Biochemist: The target is a DUF192 domain-containing protein from Pseudomonadota, with this sequence: MSDKWDEANRTGQPTQAQVKMESIEVVSGERRHRFMVEVMKTDADRARGLMFRSSMPQDNGMLFDFGQDQMVTMWMKNTYLSLDMVFIFADGRIHRIESRTEPQSEKTIASGVPVRAVLELNANVASRLNLKPGDKIVHPMFR

The starting binder is: DTLKEMLEMADEFYEELEEYAKERGLKLPLNIRFIFTENLTKEDFREILEENKEEVREYLDEQAQ

A model of the two together, with the target as the first chain:
């Protein structure tokens, strides 16, 4: 218990024990990477996202499930974190990746086409894993 | 347009909470991303903002004690 808290304070990352997490896989070619994600399905859950959090563990993420294909726009003006945003089609294929979002940017970040989900990862995770449009996110929500 | 109006509502939300925190000698501790789906209405968004505003105020009140 205390070791998890000490580690979180030292790294600035909250522990997983505080939230319900689900497993996903991010697949690029033959490489597979497992992440534990909090799945946000309601407007209220999405609004609460990272609220009150200073960081997110490197092997964690937030998965926003829109329930259906939708045009979506993200706005980071009041966010001090830099994130990678992965826009995902209903079949689990990556549409596009917005890498290293600028903290507190007043610019909007649009999906550009209808998408089923957005996966938020810490900045630079997508580049470290060499994720590209067309790569696959594996989770039961995708066809 | 509706998106522009909701961005303005989000700005007001943040400014109100920032002032609320400042009055208590605190900084607003939020990492908020707003997510606008095409089916989100201004009325729904307003309700979301009000619910979150109350929750944040409760948090700030506890921190000020």

All structures and binding outcomes here are computed, not measured.

The first mutant changes binder Tyr14 to His and Leu30 to Met. What happens?

Structural biologist: Predicted binding is essentially unchanged, so the starting design remains the template, our best so far. His14 hydrogen-bonds to target Asn78, whereas the tyrosine bonded to Tyr80. Met30 keeps target Met51 and exchanges Phe52 for Trp5.

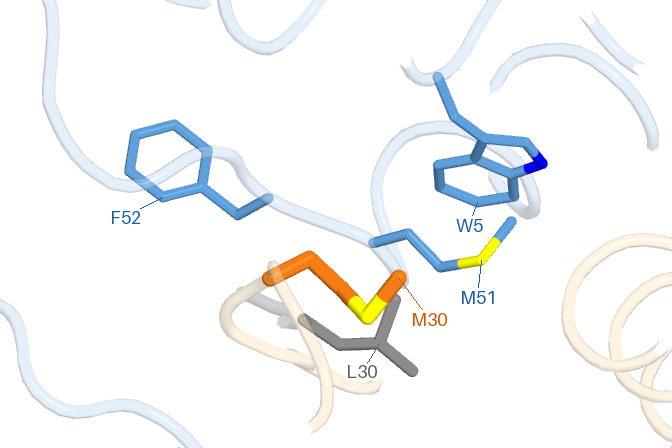
Leu30 to Met near target Trp5, Met51 and Phe52, with the old binder overlaid on the new pose (old side chain gray, new orange, target blue). Here and below, any dashes link polar atoms that lie close in one sampled model; the text goes by what most predictions agree on, which may be fewer bonds.

Biochemist: What about binder Leu30 to Ile alone?

Structural biologist: It is predicted to be tolerated, and the template stays. Like leucine, isoleucine rests against target Met51 and Phe52, a greasy patch that seems to accept several nonpolar shapes.

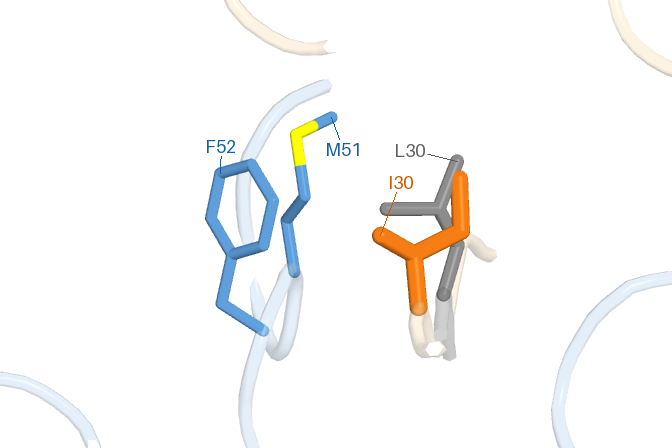
Leu30 to Ile beside target Met51 and Phe52.

Biochemist: And Leu40 to Tyr, in a binder loop?

Structural biologist: That leaves predicted binding about level, with no change of template. Either side chain lies against target Asp43, and the larger ring finds no additional partner.

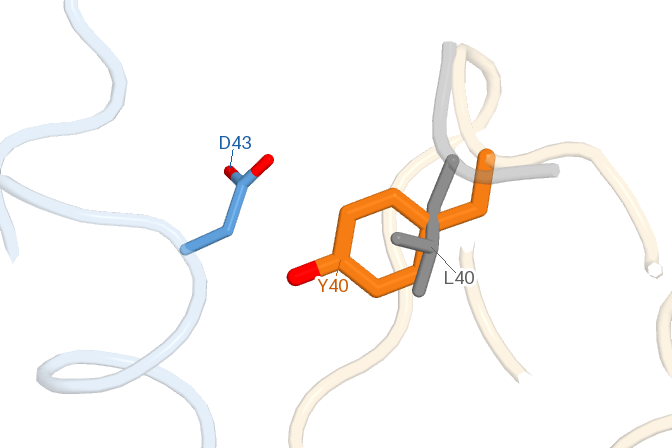
Leu40 to Tyr next to target Asp43.

Biochemist: Next come binder Arg33 to Lys and Asn52 to Tyr.

Structural biologist: The pair is predicted to be tolerated, though it isn't kept. Lysine, also positive, preserves the strand's salt bridge to target Glu120. In the second helix, asparagine only grazed the target, while Tyr52 lies against its Ala47, Arg48 and Met51 and hydrogen-bonds to its backbone, without net benefit.

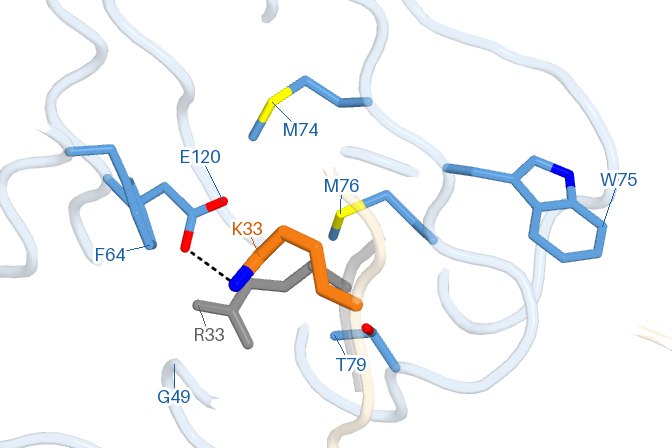
Arg33 to Lys among target residues including Phe64, Met76 and Glu120.

Biochemist: Further along the binder's strand, what of Ile35 to Met with Thr37 to Ser?

Structural biologist: Predicted binding is unchanged, as is the template. Met35 keeps the hydrophobic target residues Phe64, Phe66 and Met74 and reaches Val72 and Val118. The smaller Ser37 retains target Phe66 but loses Gln70 and Val72. Gain and loss may cancel.

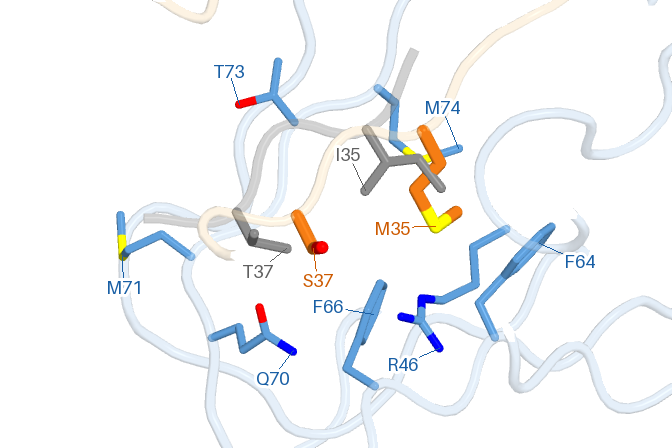
Ile35 to Met and Thr37 to Ser near target Phe64, Phe66, Gln70 and Met74.

Biochemist: How does the binder fare with Asn31 to Leu and Phe36 to Leu?

Structural biologist: They are predicted to be severely damaging and are dropped. The mutant cannot be placed reliably, so its contacts are unknown. In the template, Asn31 hydrogen-bonds to the backbone of target Arg53 and Tyr80, which a leucine side chain cannot do, and Phe36 lies against target Thr73. Either replacement could be responsible.

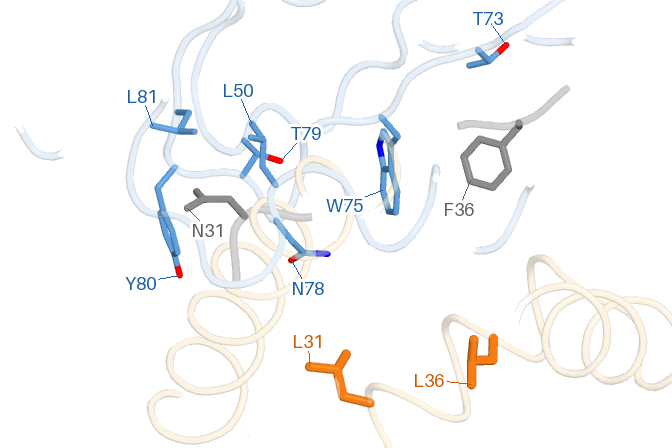
Asn31 to Leu and Phe36 to Leu, overlaid on the template's pose, near target Thr73, Trp75, Tyr80 and Leu81.

Biochemist: Now take binder Asp11 to Pro and Leu40 to Gln.

Structural biologist: Predicted binding is reduced, so the template stands. Pro11 touches target Trp75 but forfeits the salt bridge to Lys77, and proline may disturb the binder's first helix. Gln40 only brushes target Asp43, where leucine sat snugly. Their effects can't be separated.

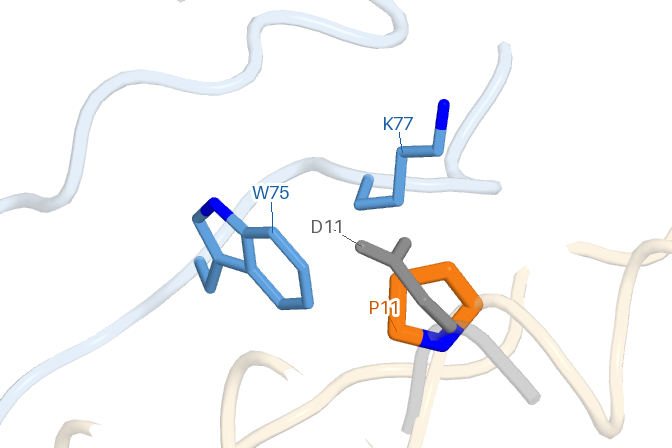
Asp11 to Pro near target Trp75 and Lys77.

Biochemist: What does Ile32 to Lys do in the binder's strand?

Structural biologist: It is predicted to improve binding, and this mutant becomes the template. Isoleucine made only backbone hydrogen bonds, to target Asn78 and Thr79. Lys32 pairs its backbone with target Lys77 and lies along Trp75 and Lys77. With a like charge so close, the benefit probably comes from the long hydrocarbon stem. Binder Tyr14 also shifts from target Asn78 and Tyr80 to Met51 and Trp75.

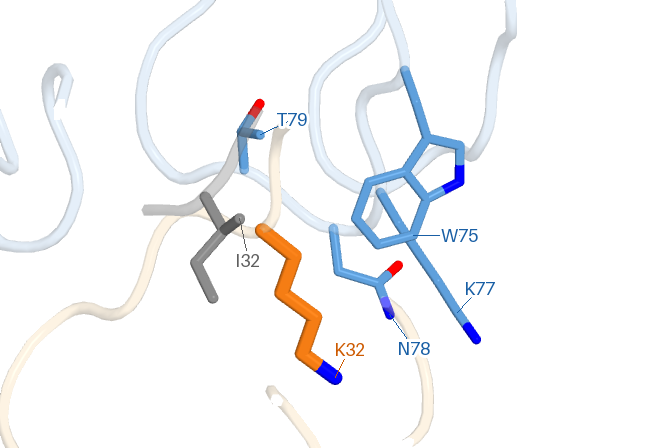
Ile32 to Lys with target Trp75, Lys77, Asn78 and Thr79.

Biochemist: On either side of that lysine, what about Asn31 to Trp and Arg33 to His?

Structural biologist: Together they are predicted to impair binding, and neither is kept. Trp31 spreads over target residues including Leu50, Arg53 and Leu81, but gives up asparagine's hydrogen bonds to the target backbone. His33 offers target Glu120 a hydrogen bond in place of a salt bridge. Extra bulk apparently doesn't make up for these polar losses.

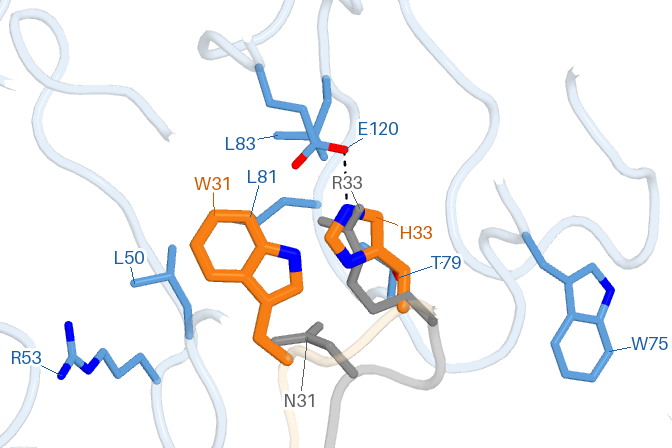
Asn31 to Trp and Arg33 to His near target Leu50, Arg53, Leu81 and Glu120.

Biochemist: And Leu7 to Lys with Asn52 to Leu, in the binder's helices?

Structural biologist: This combination is predicted to be advantageous, and both join the template. Lys7 still lies against target Trp75, and hydrogen-bonds to Thr108, which leucine merely touched. Leu52 settles against target Arg48, which asparagine hardly reached. Either could help, although closer contact from Tyr52 brought no gain in its earlier pairing.

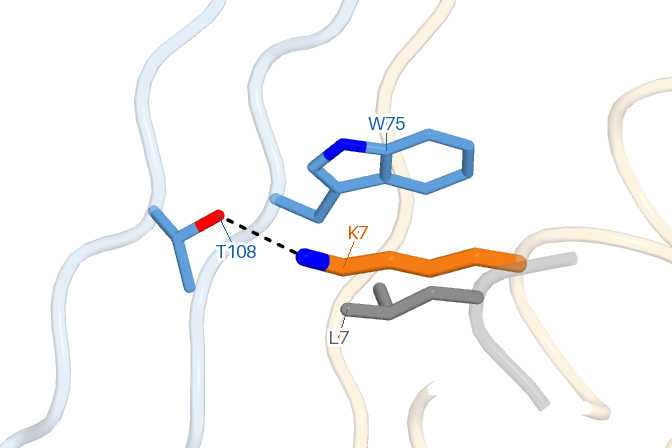
Leu7 to Lys beside target Trp75 and Thr108.

Biochemist: Does binder Glu62 to Lys make a difference?

Structural biologist: Predicted binding is unchanged, and the template keeps glutamate. Neither side chain, late in the second helix, holds a lasting contact with the target, which may be why the charge matters little.

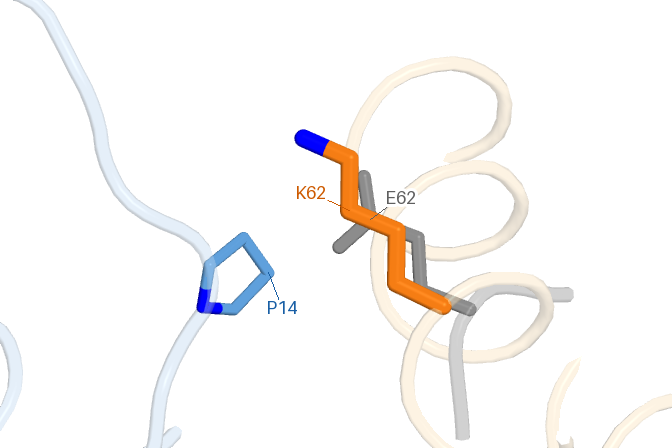
Glu62 to Lys, shown with target Pro14.

Biochemist: Suppose binder Leu30 to Ile is combined with Arg33 to Ala.

Structural biologist: Predicted binding is greatly reduced, and the mutant is set aside. Ile30 keeps target Met51 and Phe52, while Ala33 still touches target Met76 but loses the Glu120 salt bridge. Since Ile30 was tolerated alone on an earlier template, alanine is the likelier cause. That fits the lysine and histidine mutants, where predicted binding held only when the bridge survived.

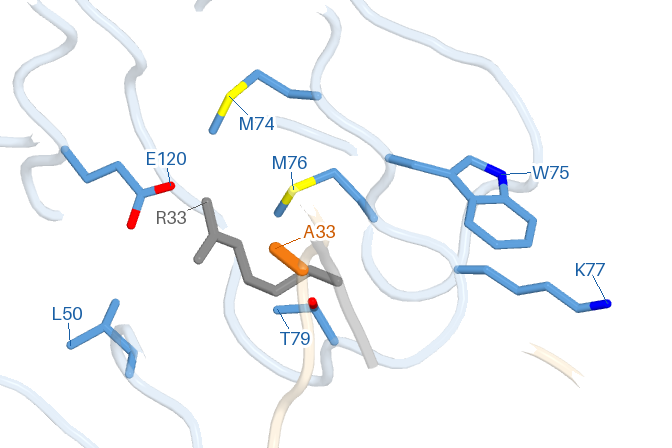
Arg33 to Ala near target Met76, Thr79 and Glu120.

Biochemist: And Pro29 to Lys with Leu30 to Ile, in the binder's loop?

Structural biologist: Here predicted binding is improved, giving a new template with both replacements. Lys29 touches target Tyr80 as proline did, and Ile30 keeps Met51 and Phe52, so local contacts don't explain it. Elsewhere, binder Arg33 gains target Phe64 and a hydrogen bond to the Arg46 backbone, and binder Thr37 bonds to target Gln70. A more flexible loop might let the strand seat better.

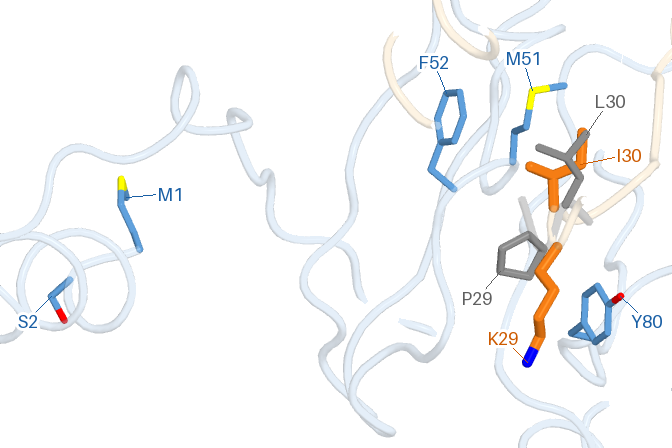
Pro29 to Lys and Leu30 to Ile near target Met51, Phe52 and Tyr80.

Biochemist: What follows from binder Phe34 to Lys and Ile35 to Val?

Structural biologist: They are predicted to impair binding sharply, so the template is retained. Phe34 covered target Ala47 and Met51. Lysine keeps Ala47 and the backbone pairing with target Trp75, but loses Met51. Val35 meets the same target residues as isoleucine. I suspect the missing ring, though the smaller valine may contribute.

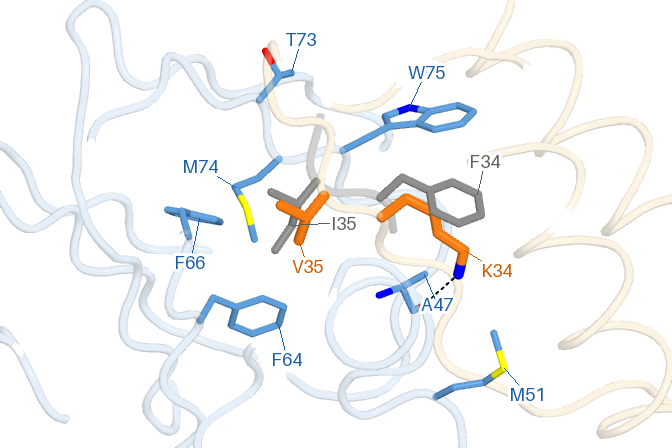
Phe34 to Lys and Ile35 to Val among target Ala47, Met51, Phe64, Phe66 and Met74.

Biochemist: How about binder Asp11 to Asn?

Structural biologist: The replacement is predicted to be tolerated, but isn't adopted. A hydrogen bond to target Lys77 takes over from the salt bridge, so the charge appears dispensable. The earlier proline offered neither interaction.

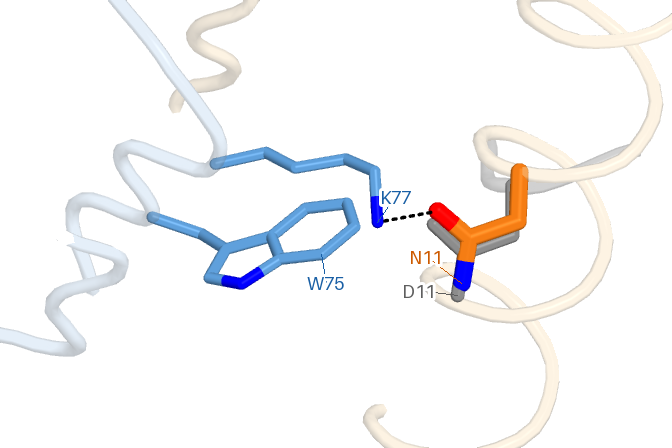
Asp11 to Asn near target Trp75 and Lys77.

Biochemist: Then binder Phe34 to Leu with Leu40 to Glu?

Structural biologist: That pair is predicted to be highly damaging and is discarded. Leu34 touches target Trp75 but leaves Ala47 and Met51, again suggesting the ring matters. Glu40 loses contact with target Asp43, perhaps through repulsion, so the blame may be shared.

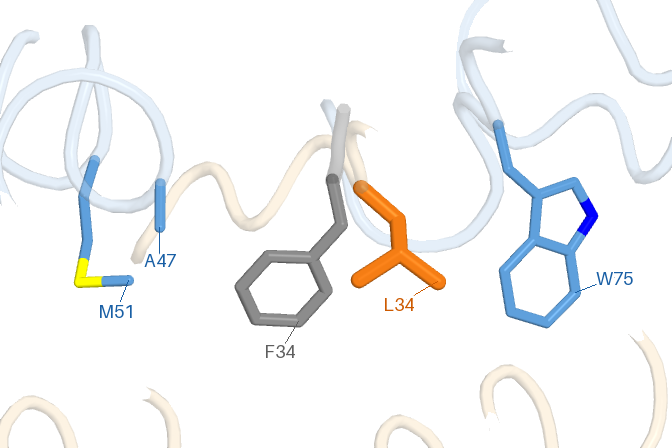
Phe34 to Leu with target Ala47, Met51 and Trp75.

Biochemist: What about Asp44 to Thr, in the binder's second helix?

Structural biologist: Predicted binding is reduced, and aspartate stays. It sits near the like-charged target Asp43, which threonine only skims, so relief of repulsion might have been expected. Binder Lys32 loses its packing against target Lys77, and binder Thr37 its hydrogen bond to Gln70, but the local contacts don't explain the outcome.

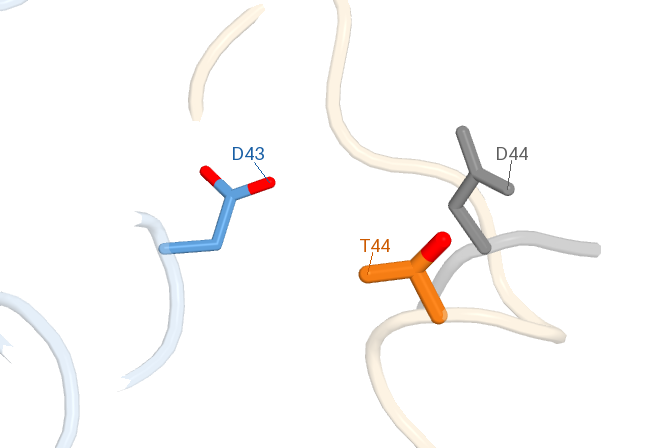
Asp44 to Thr beside target Asp43.

Biochemist: And binder Glu8 to Lys together with Glu62 to Lys?

Structural biologist: Both together are predicted to be tolerated, leaving the template as it is. Neither helical position engages the target steadily, before or after. Binder Thr37 loses its hydrogen bond to target Gln70 here too, so that bond is probably not decisive.

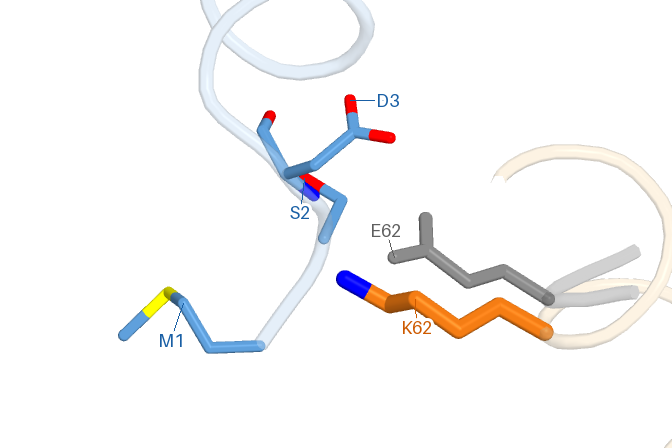
Glu62 to Lys, shown with target Met1, Ser2 and Asp3.

Biochemist: Which design comes out best overall?

Structural biologist: The one carrying Leu7 to Lys, Pro29 to Lys, Leu30 to Ile, Ile32 to Lys and Asn52 to Leu. Its predicted binding is greatly improved over the start, and its interface is modelled with confidence. Its sequence is: DTLKEMKEMADEFYEELEEYAKERGLKLKINKRFIFTENLTKEDFREILEELKEEVREYLDEQAQ

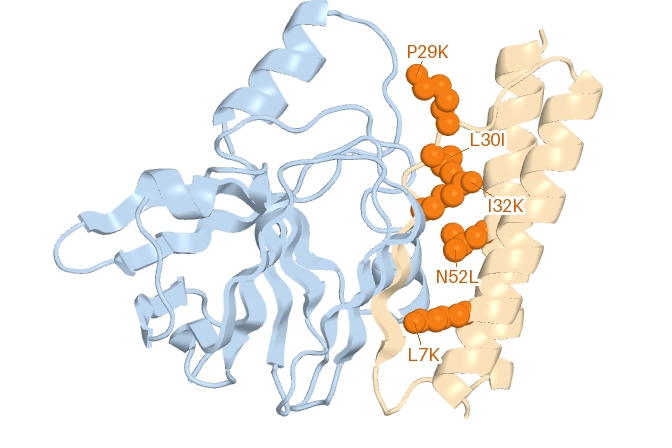
The whole final complex, target pale blue and binder pale orange, with side chains that differ from the start as orange spheres.

Biochemist: So what does this target want from a binder?

Structural biologist: The predictions favor a strand, binder residues 32 to 37, whose backbone pairs with the target's stretch from Thr73 to Asn78. Along it they favor lysine at 32, a long positive side chain at 33 for target Glu120, phenylalanine at 34 over target Ala47 and Met51, and isoleucine or methionine at 35 against target Phe64, Phe66 and Met74. Just before it, they favor asparagine at 31 for bonding to the target backbone and a nonpolar residue at 30 beside target Met51.

Around that core, the models accept aspartate or asparagine at binder position 11 for target Lys77, and leucine or tyrosine at 40 against target Asp43. Lys7, Lys29, Ile30 and Leu52 were favored in the binder only in pairs, and charge at 8 and 62 seems unimportant.

The predictions argue against threonine at binder position 44. They also disfavor losing the salt bridge at 33, the ring at 34 or the asparagine at 31, and introducing proline at 11 or glutamine or glutamate at 40, though those warnings all rest on paired replacements.